Biochemist: The site on the biofilm growth-associated repressor mixes greasy helical surfaces with charged side chains and loops of polar backbone. How does a small binder cover the nonpolar parts while satisfying the polar groups it takes out of water?

The target sequence is: MKQATDFKLDPMDAAATEAAELLKALSNPGRLRILCALVPGEMSVGDLETALGASQSYVSGQLLRLRNEGLVSCTRDGRNIRYHLADPRVRPLLERIYDIFCPVP

The starting minibinder, 80 residues long, is: STPNERFEAELARYARTDLEARVLLNMHQGLSAQIREVRARIRAGAGSRRRLRRRLRRLQNARAYLFRRAERLLRELRAQ

Structure prediction before any mutation:
Amino acid sequence: MKQATDFKLDPMDAAATEAAELLKALSNPGRLRILCALVPGEMSVGDLETALGASQSYVSGQLLRLRNEGLVSCTRDGRNIRYHLADPRVRPLLERIYDIFCPVP
Amino acid sequence: STPNERFEAELARYARTDLEARVLLNMHQGLSAQIREVRARIRAGAGSRRRLRRRLRRLQNARAYLFRRAERLLRELRAQ
Repeated sequence: MKQATDFKLDPMDAAATEAAELLKALSNPGRLRILCALVPGEMSVGDLETALGASQSYVSGQLLRLRNEGLVSCTRDGRNIRYHLADPRVRPLLERIYDIFCPVP
Repeated sequence: STPNERFEAELARYARTDLEARVLLNMHQGLSAQIREVRARIRAGAGSRRRLRRRLRRLQNARAYLFRRAERLLRELRAQ
């Protein structure tokens, strides 16, 4: 009565769609740089413009994408809006990316 | 060596194993390079002096913020 060869659900098979969607959200250099810049803490759009050398419209557009994907969130601090990382999967993924592409000398 | 150089050297010791330290180091170094570039352009009379001075102030403020964040992080890391 054993069905030992029927099939087994590989945990990666179940996770592949979710992982691919997360990687797709990170697959833009601007979005990746924004996520990295938020690792130490919250930043406003102006802080991100300055840190990345990018225009307000570019940063705002990428933040909208990241917010829609649930990767960042924001809070109001007076007249400023501050963004922070909102998905706990992002930090460990960024750590691996830094290990691979940005080794410490 | 300057306070910025000593500070970056300490961050570098933790950057191998601590993501926040690695990011802070990279960002602080990048801002320092941009500050040097803007100062050189001001000295050379390139472009709008008012725009360049505004850019310099924003860069300096961002670097100061990162410095304060890094000081807090280093205190935490030393305590471990």

Structural biologist: It meets the site with its second and third helices, where every mutation we discuss lies. The structures and the changes in binding are all computed, not measured.

Biochemist: Judge the first trial, L19P with E20F: does binding drop?

Structural biologist: Yes, predicted binding drops sharply. In helix 2, binder L19 lies against target V39, R91, L94, E95 and Y98, and binder E20 against target P40. The variant has no reliable placement. Proline probably disrupts the helix, and phenylalanine may crowd the loop, but their effects aren't separated.

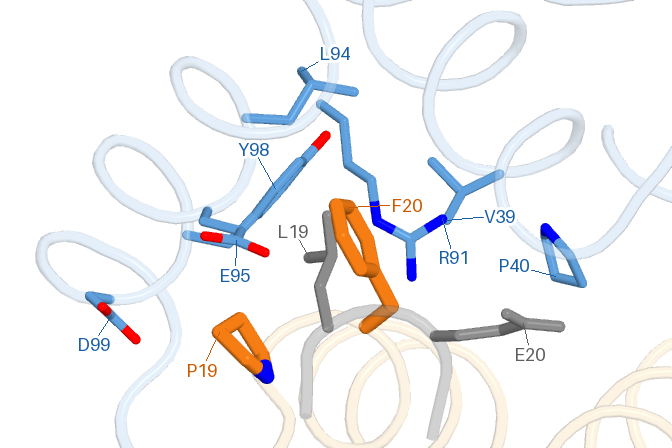
L19P and E20F near target V39, P40 and Y98, with old side chains gray, new ones orange and target residues blue. Dashes in these pictures mark polar contacts in a single prediction; the text counts only contacts that most of the models share.

Biochemist: Would R55A with R69V strengthen the starting design's grip?

Structural biologist: No, the modelled grip is far weaker, with no trustworthy pose. In helix 3, binder R55 only grazes target T50 and G53, whereas binder R69 hydrogen-bonds to the backbone of target P40. Valine's side chain cannot do that, making R69V the likelier cause.

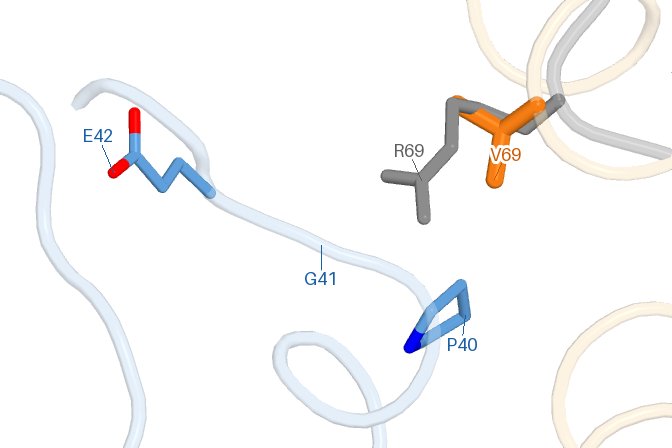
R69V laid onto the earlier pose, beside target P40, G41 and E42.

Biochemist: Gain, loss or no change from Y65L with L73V?

Structural biologist: A large predicted gain, making this the best design so far. In helix 3, binder Y65 hydrogen-bonds to the backbone of target E42; leucine instead nestles against target D47, T50 and A51. Binder R69 takes up that backbone bond and meets target M43, while binder V73 just brushes target P40. Better packing at 65 seems the likely reason, though neither mutation is tried alone.

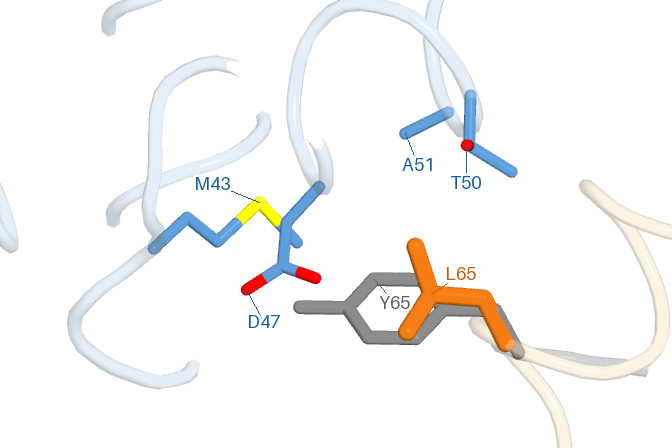
Y65L among target M43, D47, T50 and A51, with the old binder laid onto the new pose.

Biochemist: Should I expect adding L19D and M27Y to boost binding?

Structural biologist: No, expect a steep decline. Beforehand, binder L19 contacts target V39, R91 and E95, and binder M27 contacts target A37; afterward, no dependable pose emerges. Burying aspartate's charge is plausibly costly, although the bulky tyrosine could contribute.

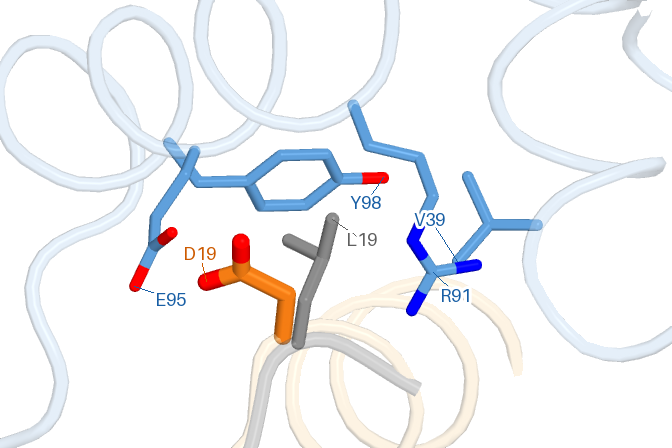
L19D laid onto the earlier pose, near target V39, R91, E95 and Y98.

Biochemist: Does R69H strengthen or weaken the complex?

Structural biologist: It weakens the predicted complex. Histidine stays against target M43 but loses the bond to target E42's backbone and a salt bridge with target D47. It is probably too short, and escaping the like charge of target R82 apparently doesn't compensate.

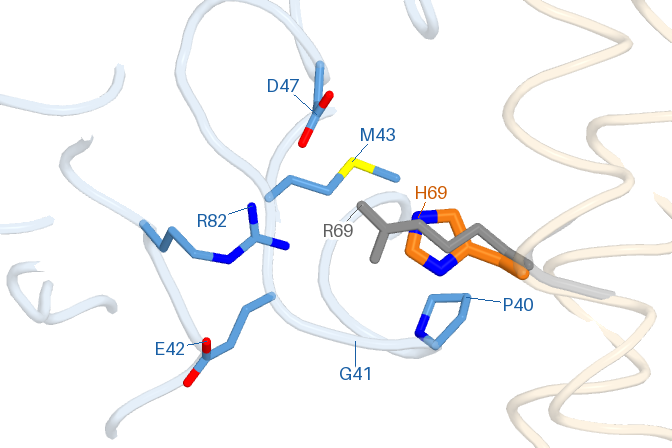
R69H with target E42, M43, D47 and R82.

Biochemist: Judge the L25Y and N61A variant: does binding drop?

Structural biologist: No, predicted binding climbs, and both mutations carry forward. Binder L25 has no lasting contact, while tyrosine there skims target P105. Binder position 61 grazes target T50 either way, and binder R22 loses some packing with target D99. These contacts explain little; alanine's preference for helices may help.

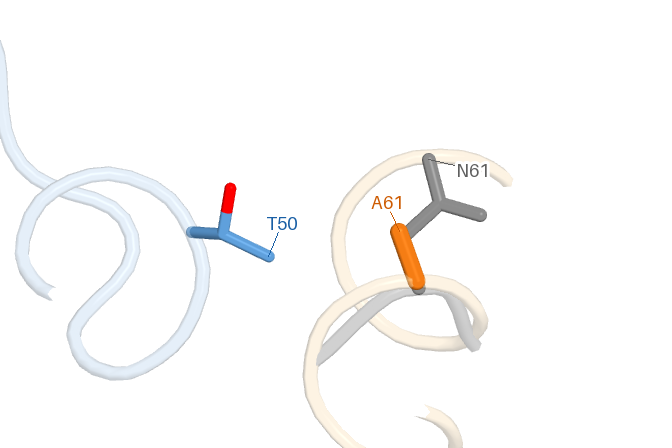
N61A beside target T50.

Biochemist: Would E20Q with R22L strengthen the grip?

Structural biologist: No, the computed grip weakens greatly. Binder R22 hydrogen-bonds to the backbone of target Y98 and C102, pairs with target D99, and leans on target Y98 and V104. Leucine retains only the packing against Y98. Binder Q20 still meets target V39 and P40 but lacks glutamate's salt bridge to target R91. This trial alone can't say which loss matters.

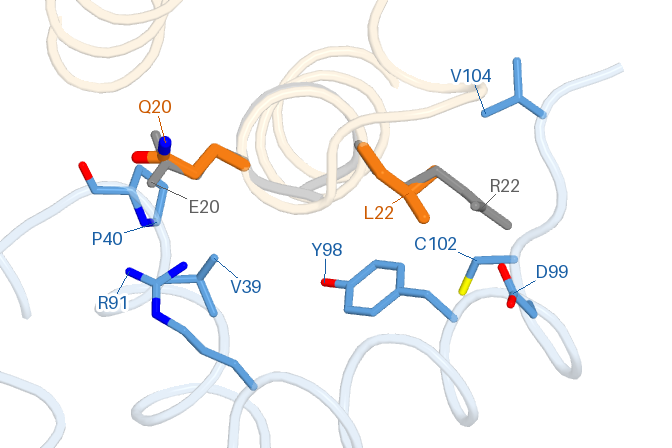
E20Q and R22L with target P40, R91, Y98, D99 and C102.

Biochemist: Gain, loss or no change from E20A?

Structural biologist: A predicted gain, and it joins the best design so far. Alanine keeps contact with target V39 and P40, so the bridge to target R91 looks dispensable. Binder L19 gains contact with target Y98, and binder R58 and R69 gain backbone bonds to target G53 and A37 respectively, though R69 loses its bridge to target D47. A small side chain may let the helices settle closer.

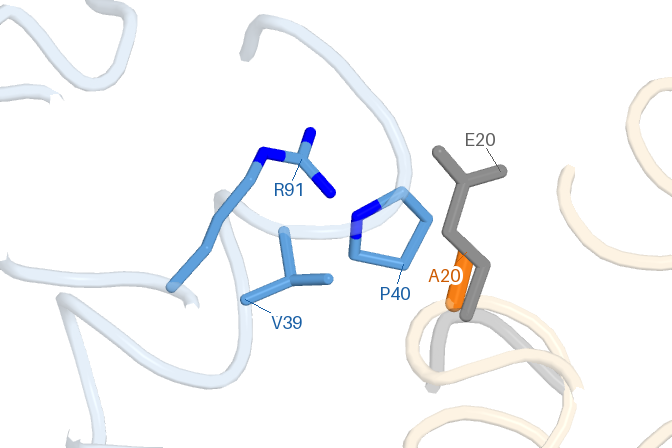
E20A beside target V39, P40 and R91.

Biochemist: Should I expect R22Y with L66M to boost binding?

Structural biologist: No, expect a large decline. Tyrosine touches target Y98 and C102 without arginine's hydrogen bonds or salt bridge. The binder shifts, gaining some contacts, but its V23 leaves target V39 and Y98. Binder position 66 merely trades a glancing contact with target A51 for one with target M43, so I suspect R22Y.

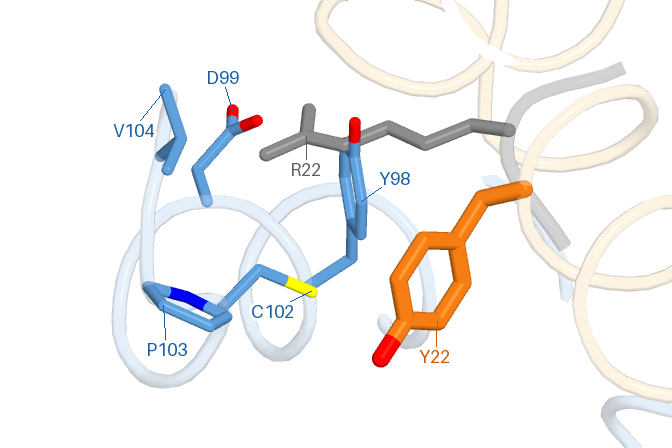
R22Y near target Y98, D99, C102 and V104.

Biochemist: Does R22W with L65V strengthen or weaken the complex?

Structural biologist: It greatly weakens the modelled complex, with a similar shift in pose. Tryptophan also rests against target Y98 and C102 without arginine's polar links, and the shorter valine loses leucine's hold on target D47, T50 and A51. Either could be responsible.

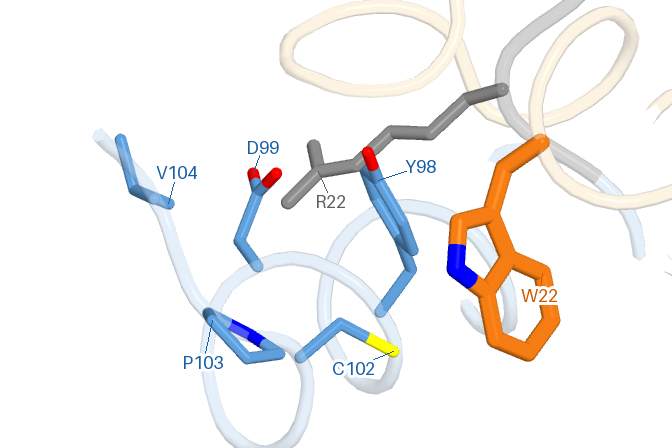
R22W near target Y98, D99, C102 and V104.

Biochemist: Judge A20L: does binding drop?

Structural biologist: Yes, predicted binding falls steeply, and the binder can't be placed reliably. Binder A20 sits against target V39 and P40, where a branched leucine probably doesn't fit. Glutamate and glutamine both allow a pose, perhaps because their polar ends can turn toward water.

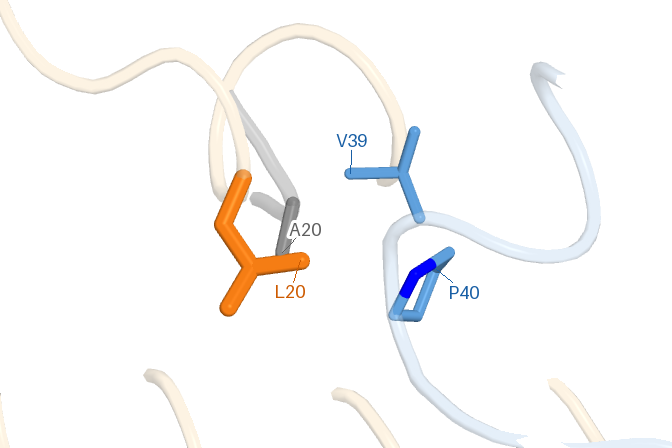
A20L beside target V39 and P40.

Biochemist: Would L24W with M27E strengthen the grip?

Structural biologist: No, the predicted grip weakens. Tryptophan loses binder L24's contact with target P40. Binder M27 brushes target A51 and L52, while glutamate brushes only the former, bringing charge to a nonpolar spot. Binder R58 and R69 also lose their backbone bonds to target G53 and E42, suggesting the disturbance spreads to helix 3.

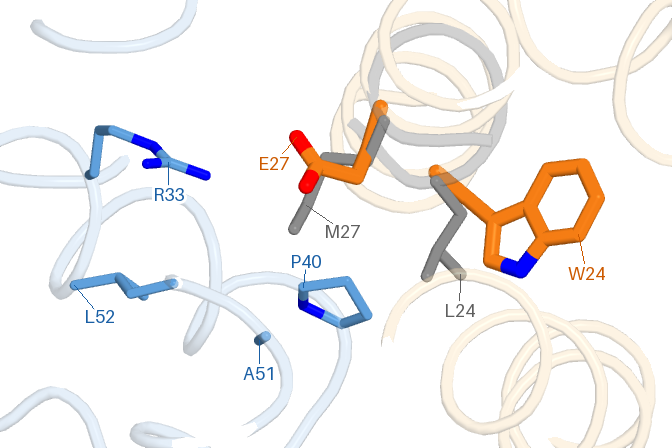
L24W and M27E with target R33, P40, A51 and L52.

Biochemist: Gain, loss or no change from N26L with R69E?

Structural biologist: A large computed loss. Binder position 26 contacts target Y98 either way. Binder R69, however, donates hydrogen bonds to the backbone of target A37, G41 and E42, and glutamate only skims target M43. A carboxylate cannot donate to backbone carbonyls, which probably explains much of the loss.

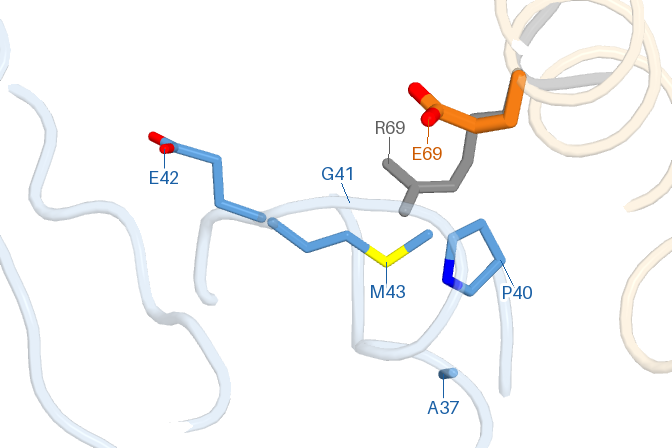
R69E with target A37, G41, E42 and M43.

Biochemist: Should I expect R58S to boost binding?

Structural biologist: No, expect essentially no change, so the best design so far keeps arginine. Serine gives up the bond from helix 3 to target G53's backbone and only grazes that residue. That bond seems worth little, perhaps because water replaces it easily.

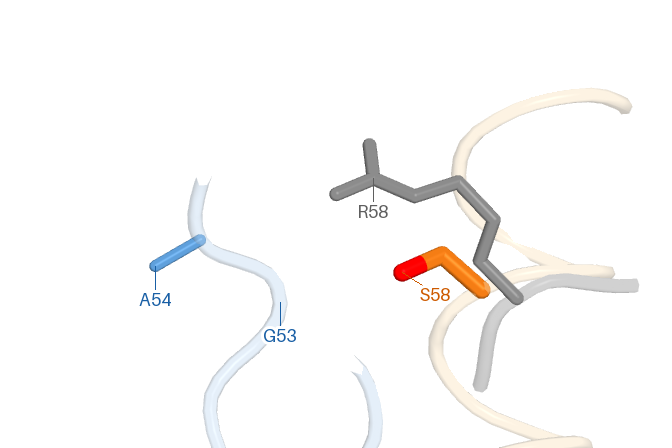
R58S beside target G53 and A54.

Biochemist: Does V23N with L65F strengthen or weaken the complex?

Structural biologist: It weakens the predicted complex severely. Binder V23 sits among target C36, V39, P40 and Y98. Asparagine adds hydrogen bonds to target Y98 and the C36 backbone but loses P40, and those bonds may not repay burying an amide. Phenylalanine keeps leucine's partners and adds target M43, while binder R69 loses its bond to target A37, so crowding is also possible.

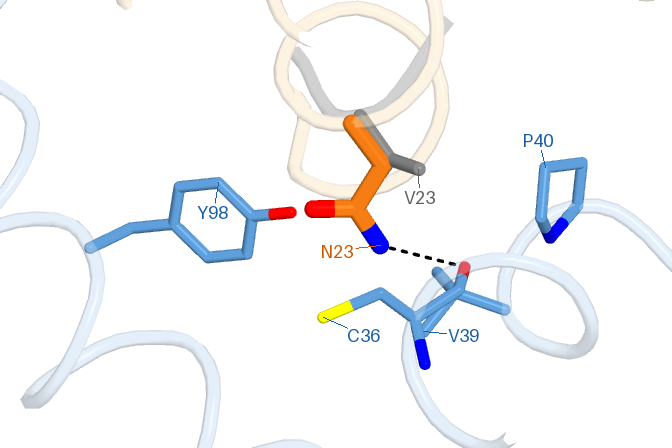
V23N among target C36, V39, P40 and Y98.

Biochemist: Judge V23R with A61G: does binding drop?

Structural biologist: Yes, modelled binding drops heavily, leaving no credible pose. Arginine is probably too long and charged for valine's nonpolar niche. Binder A61 hardly contacts target T50, but glycine could loosen helix 3.

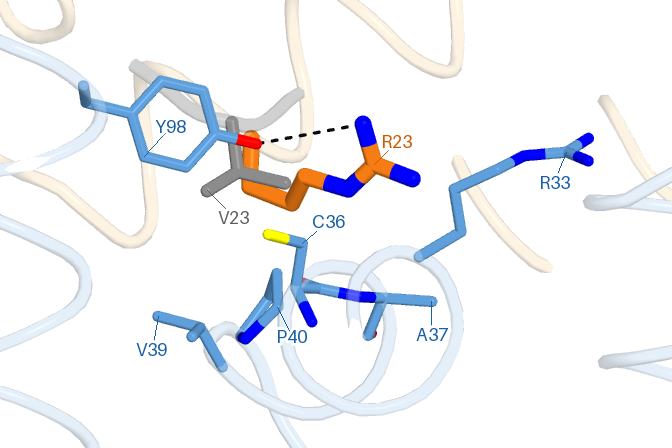
V23R near target C36, V39, P40 and Y98.

Biochemist: Would L19E strengthen the grip?

Structural biologist: No, the predicted grip is far weaker, with no settled placement. Leucine covers target V39, L94 and Y98, along with R91 and E95. This single mutation suggests that the patch needs a nonpolar partner despite its charged members, consistent with the trial containing L19D.

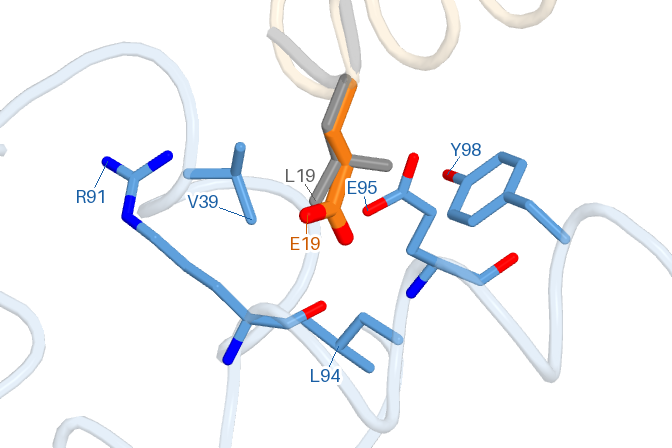
L19E laid onto the earlier pose, near target V39, R91, L94, E95 and Y98.

Biochemist: Which design is best overall?

Structural biologist: The one carrying E20A, L25Y, N61A, Y65L and L73V, predicted to bind far better than the start, with a confidently modelled interface.

Its sequence is: STPNERFEAELARYARTDLAARVLYNMHQGLSAQIREVRARIRAGAGSRRRLRRRLRRLQAARALLFRRAERVLRELRAQ

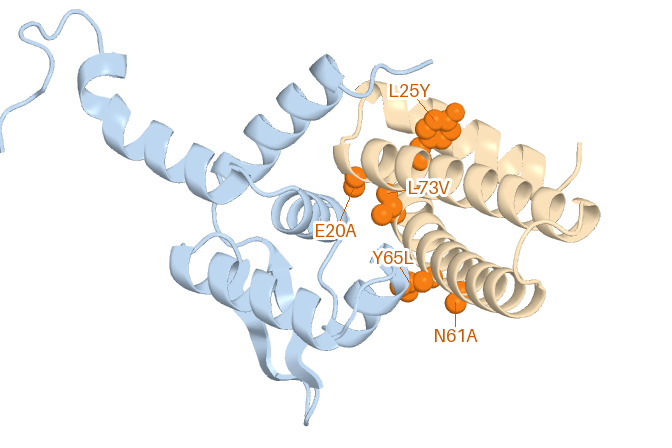
The final complex, with the target pale blue, the binder pale orange and side chains that differ from the start as orange spheres.

Biochemist: So what does this target want from a binder?

Structural biologist: The predictions favor a nonpolar center flanked by arginines. On helix 2, binder L19 and V23 cover the patch around target V39 and Y98, with a small alanine at 20 and leucine at 24 against target P40. On helix 3, leucine at 65 suits target D47, T50 and A51. Binder R22 reaches target D99 and the nearby backbone, and binder R69 bonds to the backbone of target A37, G41 and E42, while position 58 tolerates serine.

They disfavor negative charge or proline at binder position 19, bulk at 20, polar residues at 23, and replacing R22 or R69. The evidence is cleanest at 19, 20 and 69, where single mutations isolate the effect; the preferences at 22, 23, 24 and 65 are inferred from paired mutations.